A minibinder against the ribonuclease VapC

The target was the ribonuclease VapC from the Terrabacteria group, with the sequence: MKFLDANVFLRYLTRDDPVKAEACFALLQDVKRGLEQVTTCEVILHEVLYVLTSRAQYGLSHAEAVGRLRPLLTLRGLKLPRKRVYLRALDLYASSPFLDFGDALAVAHMENLGIQEILSYDSDFDRVESVTRSEPALRGASRPSQDAQE

The starting binder was: MPTKEELKKMRKIVSTLKLKSESELSKKMVKFMLETSAETDTLKFFEDNLKSLKKFFPDVEIN

Structure prediction before any mutation:
């Protein structure tokens, strides 16, 4: 079992280095055939999507970036715990230009856990159908000045 | 999840694609991505992938 870093995905996806792109392509073919077993994690996927979507880099939309990455996560030899969660996070990210991938991951994890309520100050979550947002209760807002020194 | 109709359409697109390039490697890379996408993606993701491939593989004519 080997771990894939973000640049292995990016060399193939972007072809920014032709020699390394060919090596990464050969590896990904072996992963698809199940001849090579690899894993990765959500922070690596976040980095790949950041590079693909950054206007200073490739400037892809969320949907375009997911379209490039998602097929690689379905390869037979890519062993990823909770792969369904990450595929769902990609689908949310693709359809939600207002969410970053970290927030899409949070929503996908909530759905997997059966949790519907998020405590957050980020009103972007109000636009996510599967969650209900609330803010931590305000302290002292309706109290007569009991905590004047606070 | 793609529908049965979407899968059939994507398989037809992939089977009838004509890739033209002086680079056999570039053609193989494009075909690998499209075949993999057609196995698992919705038609929308597949079509977005097809468009973005042209940006990264300008040396491959996709018809």
């Amino acid at each position: 079992m080997k771990f894939l870093d973000a640049n292995v995905f990016l060399r193939y996806l972007t072809r920014d280095d032709p020699v390394k792109a060919e090596a990464c392509f050969a590896l990904l073919q072996d992963v698809k055939r199940g001849l090579e077993q690899v894993t990765t994690c959500e922070v690596i996927l976040h980095e790949v999507l950041y590079v693909l979507t950054s206007r200073a880099q490739y400037g892809l939309s969320h949907a375009e970036a997911v379209g490039r990455l998602r097929p690689l996560l379905t390869l037979r030899g890519l062993k990823l715990p909770r792969k369904r969660v990450y595929l769902r996070a990609l689908d949310l990210y693709a359809s939600s230009p207002f969410l970053d991938f970290g927030d899409a991951l949070a929503v996908a994890h909530m759905e997997n856990l059966g949790i519907q309520e998020i405590l957050s100050y980020d009103s972007d979550f109000d636009r996510v159908e599967s969650v209900t947002r609330s803010e931590p209760a305000l302290r002292g807002a309706s109290r007569p000045s009991q905590d004047a020194q606070e | 999840m793609p529908t049965k109709e979407e899968l059939k359409k994507m398989r037809k697109i992939v089977s009838t694609l004509k890739l033209k390039s002086e680079s056999e490697l570039s053609k193989k890379m494009v075909k690998f991505m499209l075949e993999t996408s057609a196995e698992t993606d919705t038609l929308k993701f597949f079509e977005d992938n097809l468009k973005s491939l042209k940006k990264f593989f300008p040396d491959v004519e996709i018809n």

All structures and outcomes described here were computed, with each change judged by prediction and none by measurement.

The first step, L25→I + M29→K + L53→M + P58→L, came out far behind the starting design in the prediction. The variant could not be placed reliably on the target, so its contacts were unknown. Originally M29, in the binder's second helix, had lain against target Y12, R15, A21, E22 and F25. A lysine there may have put positive charge too near R15, though the other substitutions could have contributed. The starting design remained the reference, the best design so far and the basis for the next step.

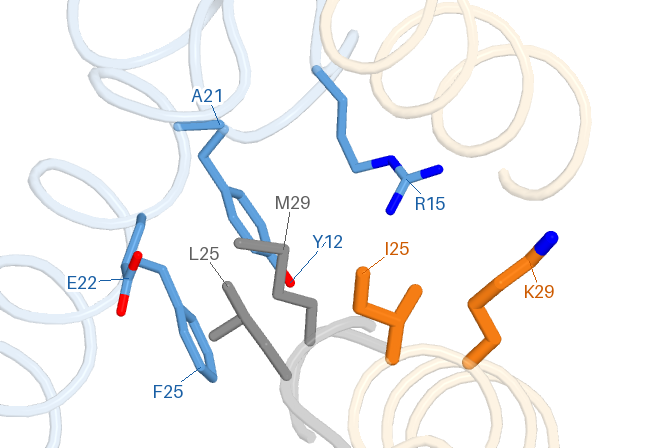
M29→K + L25→I laid onto the earlier pose near target Y12, R15, E22 and F25, with old side chains gray, new ones orange and target residues blue. Here and below, any dashes link polar atoms that lie close in one sampled model; a bond that most other predictions lack is treated as absent in the text.

With M33→F + D59→S, the design came out behind. In the second helix, M33 had touched target Y12, R68, P71 and L72, and phenylalanine kept all but L72. In the binder's terminal loop, serine gave up the salt bridge from D59 to target R15. Either loss may have outweighed the new hydrogen bonds between binder S52 and target R68.

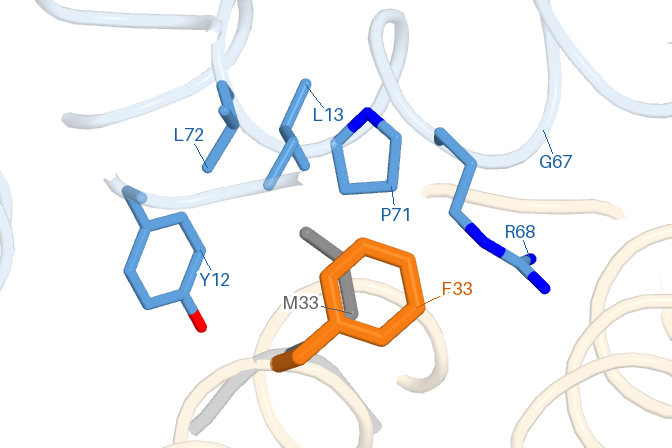
M33→F among target Y12, R68, P71 and L72.

M33→H + T36→I + D41→L + D48→A came out ahead in the prediction and became the reference. Histidine hydrogen-bonded to target Y12 and the backbone of R68, which methionine had not done. I36 traded a hydrogen bond to target K32 for nonpolar contact with K32 and L75, while staying against P71. In the following loop, L41 replaced a salt bridge to target R70 with packing against G67, R70 and P71, and A48 in the third helix settled against target E64. Both the new hydrogen bonds and the wider nonpolar cover may have helped, but their shares could not be separated.

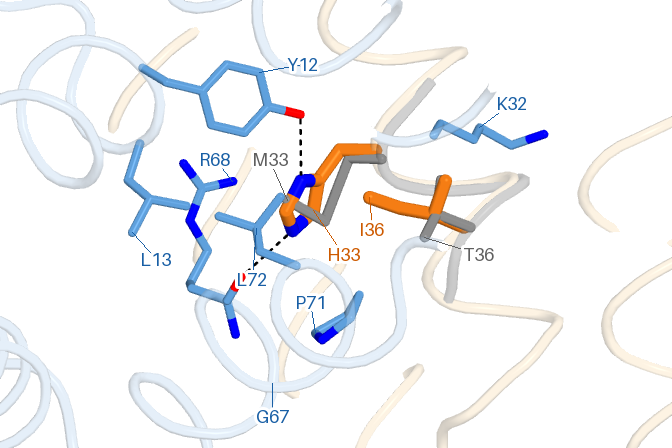
M33→H + T36→I beside target Y12, K32, R68 and P71.

F32→Y + K55→R fell behind this reference. Binder F32, in the second helix, had rested among target Y12, F25, L28, Q29 and K32. Tyrosine hydrogen-bonded to the backbone of L28 but no longer packed against that residue or Y12, suggesting that a hydroxyl suited this largely nonpolar site poorly. In the third helix, R55 kept the lysine's hydrogen bond to the backbone of target Y58 and also leaned against that residue.

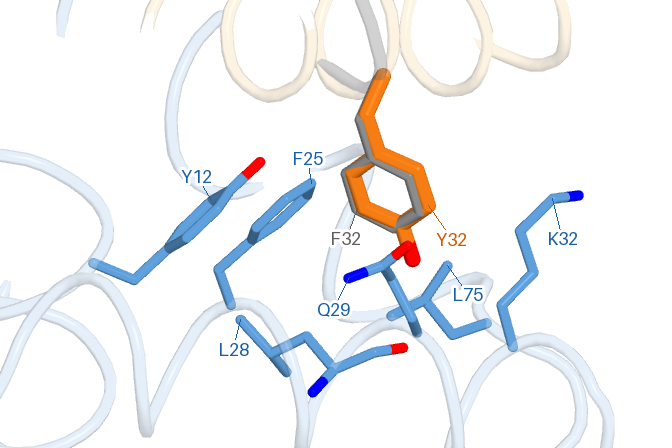
F32→Y surrounded by target Y12, F25, L28, Q29 and K32.

The prediction put M1→W + M29→I behind the reference. Tryptophan at the binder's N terminus only grazed target R70, T74 and L87, whereas methionine had made no lasting contact. I29 met the same target residues as M29, namely Y12, R15 and F25. A branched side chain may have fitted less comfortably than a flexible one, but the contacts did not explain the decline.

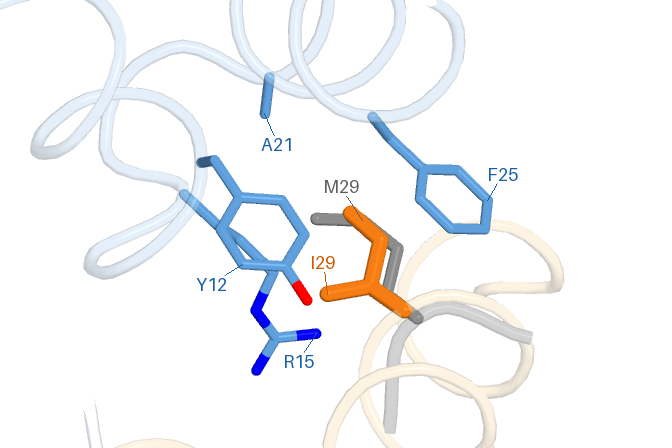
M29→I near target Y12, R15, A21 and F25.

K28→E + N49→G came out ahead, and both substitutions were carried forward. Binder position 28, in the second helix, lay against target F25 with either charge. In the third helix, N49 had pressed on target G67, while glycine only brushed E64, G67 and R68. Binder H33 gained a further hydrogen bond to target R68, and binder K55 left the backbone of target Y58 for a salt bridge with E64. Removing a side chain may have let the helix settle better, although glycine was not tested alone.

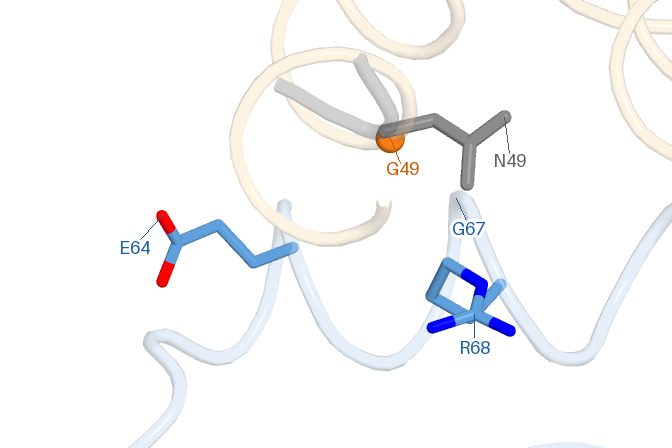
N49→G opposite target E64, G67 and R68.

G49→H + K55→F left the design far behind in the prediction. H49 lay against target G67 and R68 and hydrogen-bonded to the G67 backbone, but binder H33 lost its recently gained bond to R68. F55 could not replace the salt bridge to target E64 and scarcely reached Y58. The added contacts apparently did not make up for the polar ones lost.

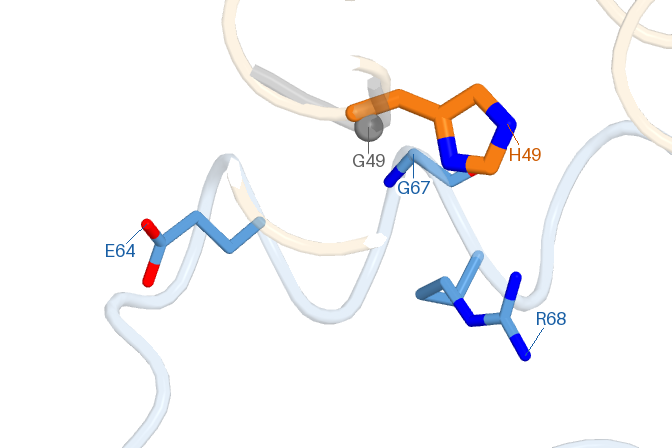
G49→H facing target E64, G67 and R68.

E39→K + A48→G came out far behind, and no dependable placement on the target emerged. Binder E39, in the second helix, had held no steady contact, while A48 had rested on target A63 and E64. Glycine removed that methyl group and, directly beside G49, may have loosened the third helix. An effect of the charge reversal could not be excluded.

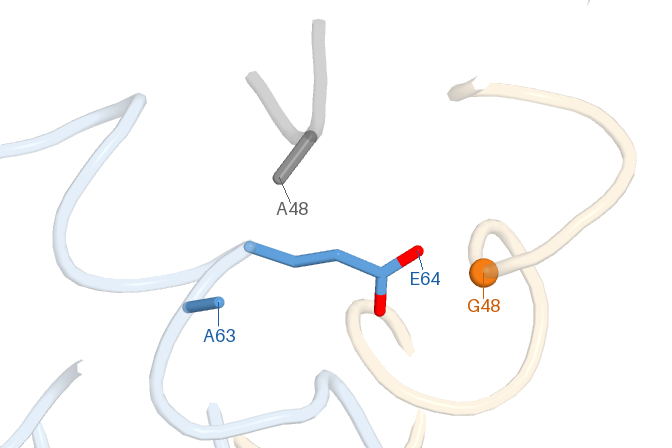
A48→G laid onto the earlier pose beside target A63 and E64.

For A48→R + D59→F, the predicted result lay far behind the reference. Arginine lost the alanine's close fit against target A63 and E64, only skimming A63. F59 still touched target R15 but could not form the aspartate's salt bridge. Binder S52 also lost its packing on target L60 and R68, as might happen if a long side chain had shifted the third helix.

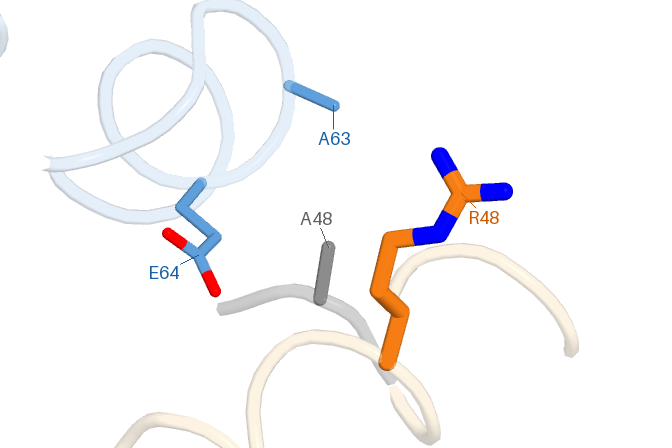
A48→R next to target A63 and E64.

L53→I + F56→A, both in the third helix, came out far behind. Isoleucine preserved the leucine's contact with target R68. F56, however, had set its ring against target T14, Y58 and L60 and made a backbone hydrogen bond to R15, and alanine kept none of this, with only faint contact to L13 and R68. Loss of the ring was the likelier cause, though isoleucine is also less favorable than leucine in a helix.

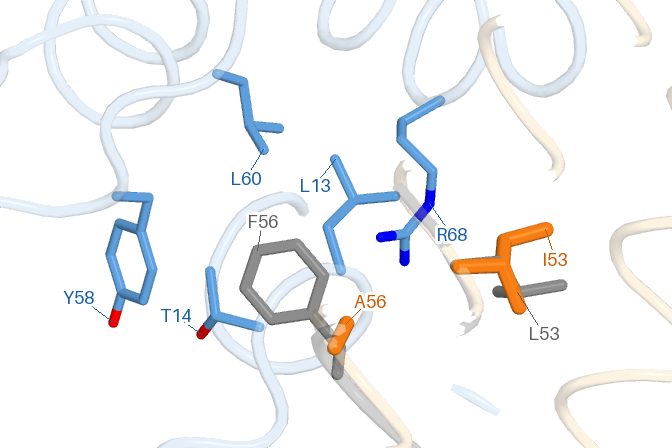
F56→A + L53→I near target T14, Y58, L60 and R68.

The step L53→H + F56→Q + F57→K + D59→N ended far behind in the prediction, without a trustworthy bound arrangement. It made polar the nonpolar side chains that had met target R68, T14, Y58, L60 and R15. It also removed the negative charge paired with R15 and introduced a positive one nearby. Together these changes plausibly undid this end of the interface.

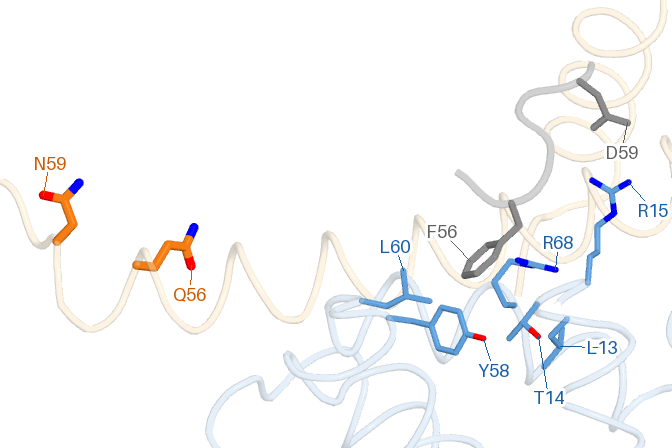
F56→Q + D59→N laid onto the earlier pose near target T14, R15, Y58 and L60.

M1→W + H33→Q came out about level with the reference, which was retained. Neither N-terminal residue engaged the target steadily. Glutamine reproduced the histidine's hydrogen bonds to target Y12, R68 and the R68 backbone, while losing its packing against Y12 and L72. This suggested that hydrogen bonding mattered more at binder position 33 than the ring did.

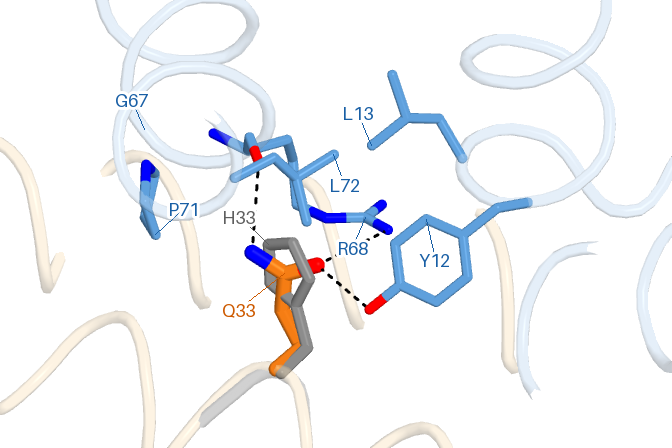
H33→Q among target Y12, R68, P71 and L72.

L25→M + H33→L dropped far behind. In the second helix, M25 met target E22 and F25 just as leucine had. L33 stayed against target R68 but lost all the histidine's hydrogen bonds, and binder F32 slipped away from target Y12. Although binder M29 regained contacts with target Y12, A21 and E22, the result fitted a preference for a polar side chain at position 33.

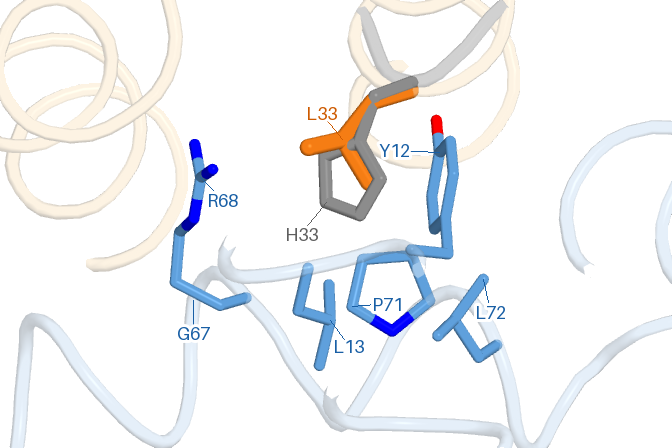
H33→L beside target Y12, R68, P71 and L72.

The prediction placed L25→H + S52→E + K55→R + F56→Y far behind. H25 kept the contacts with target E22 and F25, and the clearer changes lay in the third helix. E52 brought a negative charge close to target E64, while R55 lost the salt bridge to that same residue, so repulsion probably replaced attraction. Y56 held on to target T14 and Y58 but lost L60, which may have added to the cost.

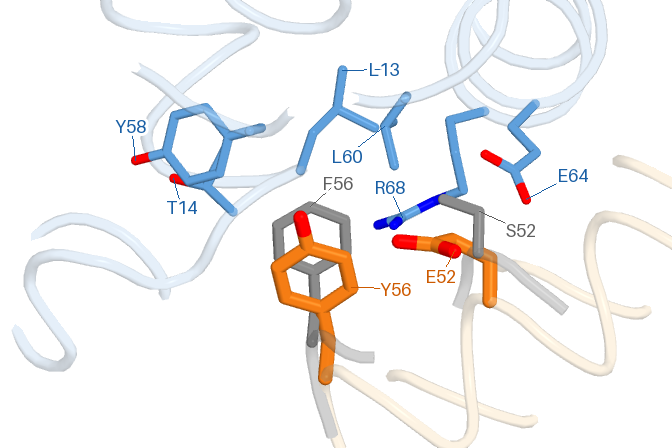
F56→Y + S52→E near target T14, Y58, L60, E64 and R68.

F45→Q + S52→A came out ahead and was adopted as the reference. In the third helix, Q45 exchanged the phenylalanine's contact with target A94 for a hydrogen bond to D91. A52 sat against target L60, E64 and R68 as serine had. The gain could have come from the new bond, from alanine's greater helix propensity, or from removing a hydroxyl at a close contact.

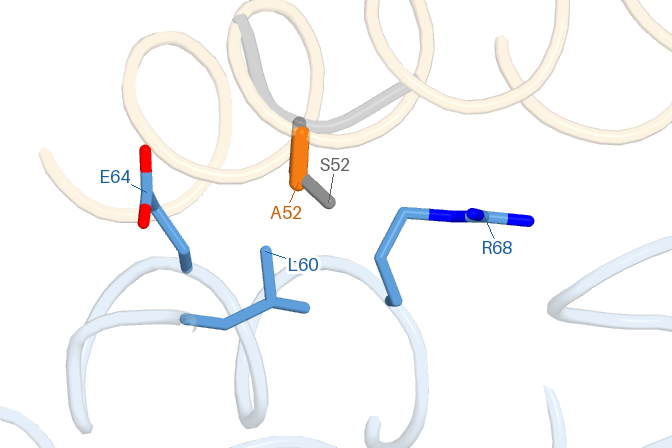
S52→A facing target L60, E64 and R68.

With E28→K + F56→Y, the design came out far behind in the prediction. K28 still lay against target F25. Y56 kept target T14, L60 and the backbone hydrogen bond to R15, but lost Y58. Both variants with tyrosine here had thus shed part of the phenylalanine's packing, hinting that the site accommodated a hydroxyl poorly, though the charge reversal at position 28 may also have counted.

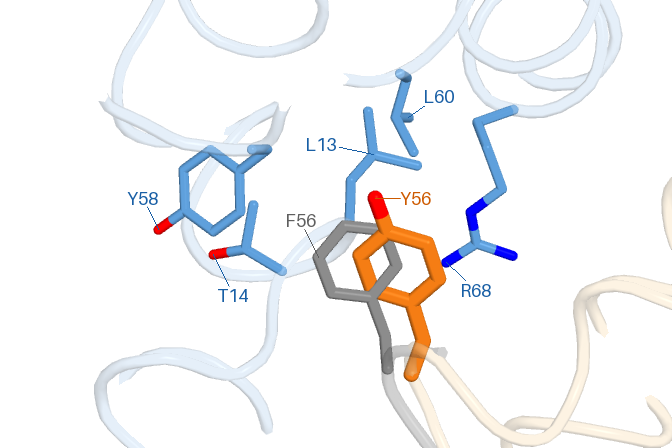
F56→Y among target T14, Y58, L60 and R68.

E28→A + F57→Y ran about even with the reference and was not carried forward. A28 maintained contact with target F25, and Y57, in the terminal loop, lay against target R15 as phenylalanine had. Unless opposing effects cancelled, position 28 did not need a negative charge, and position 57 accepted either ring.

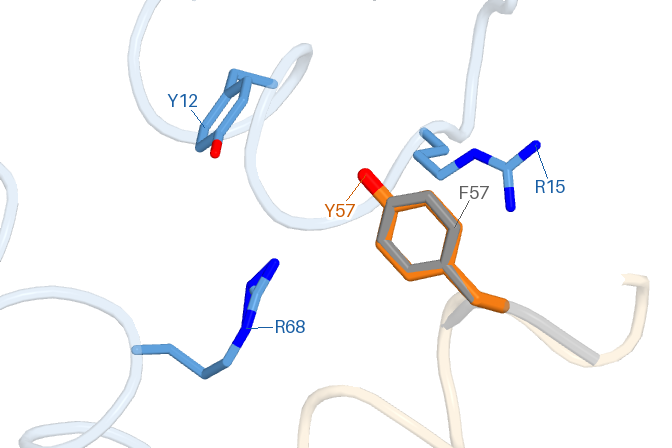
F57→Y near target Y12, R15 and R68.

The best design overall carried K28→E + M33→H + T36→I + D41→L + F45→Q + D48→A + N49→G + S52→A. It came out far ahead of the start in the prediction, with a confidently modelled interface, and its sequence was: MPTKEELKKMRKIVSTLKLKSESELSKEMVKFHLEISAETLTLKQFEAGLKALKKFFPDVEIN

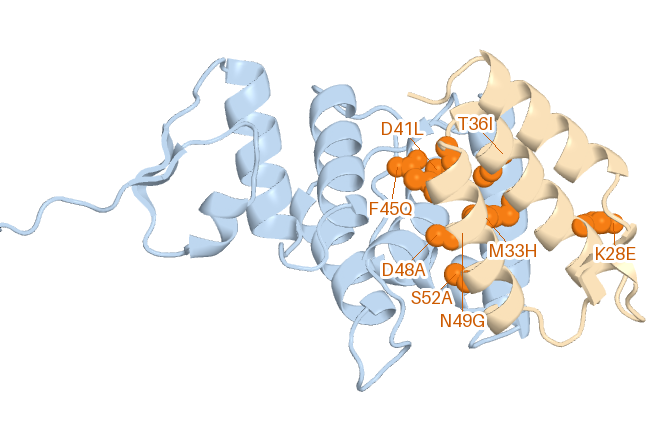
The whole final complex, with the target pale blue, the binder pale orange and side chains that differ from the start as orange spheres.

Because substitutions always came in groups, the preferences at single positions remained inferences. Along the binder's second helix and the following loop, the predictions favored nonpolar side chains around a polar center. M29 and F32 covered target Y12 and F25, I36 and L41 covered the surface around target P71, and histidine or glutamine at binder position 33 hydrogen-bonded to target Y12 and R68. Designs with leucine or phenylalanine at 33, lysine or isoleucine at 29, or tyrosine at 32 fell behind.

Along the third helix and terminal loop, the predictions favored small residues facing the target from L60 to R68, with alanine at binder positions 48 and 52 and glycine at 49. They also favored phenylalanine at 56 against target T14, Y58 and L60, an aromatic ring at 57, and polar partners for the target's charges: Q45 for D91, K55 for E64 and D59 for R15. The changes to avoid were bulky side chains at 48 or 49, a second glycine beside G49, negative charge near target E64, loss of those salt bridges, and replacement of binder F56, even by tyrosine.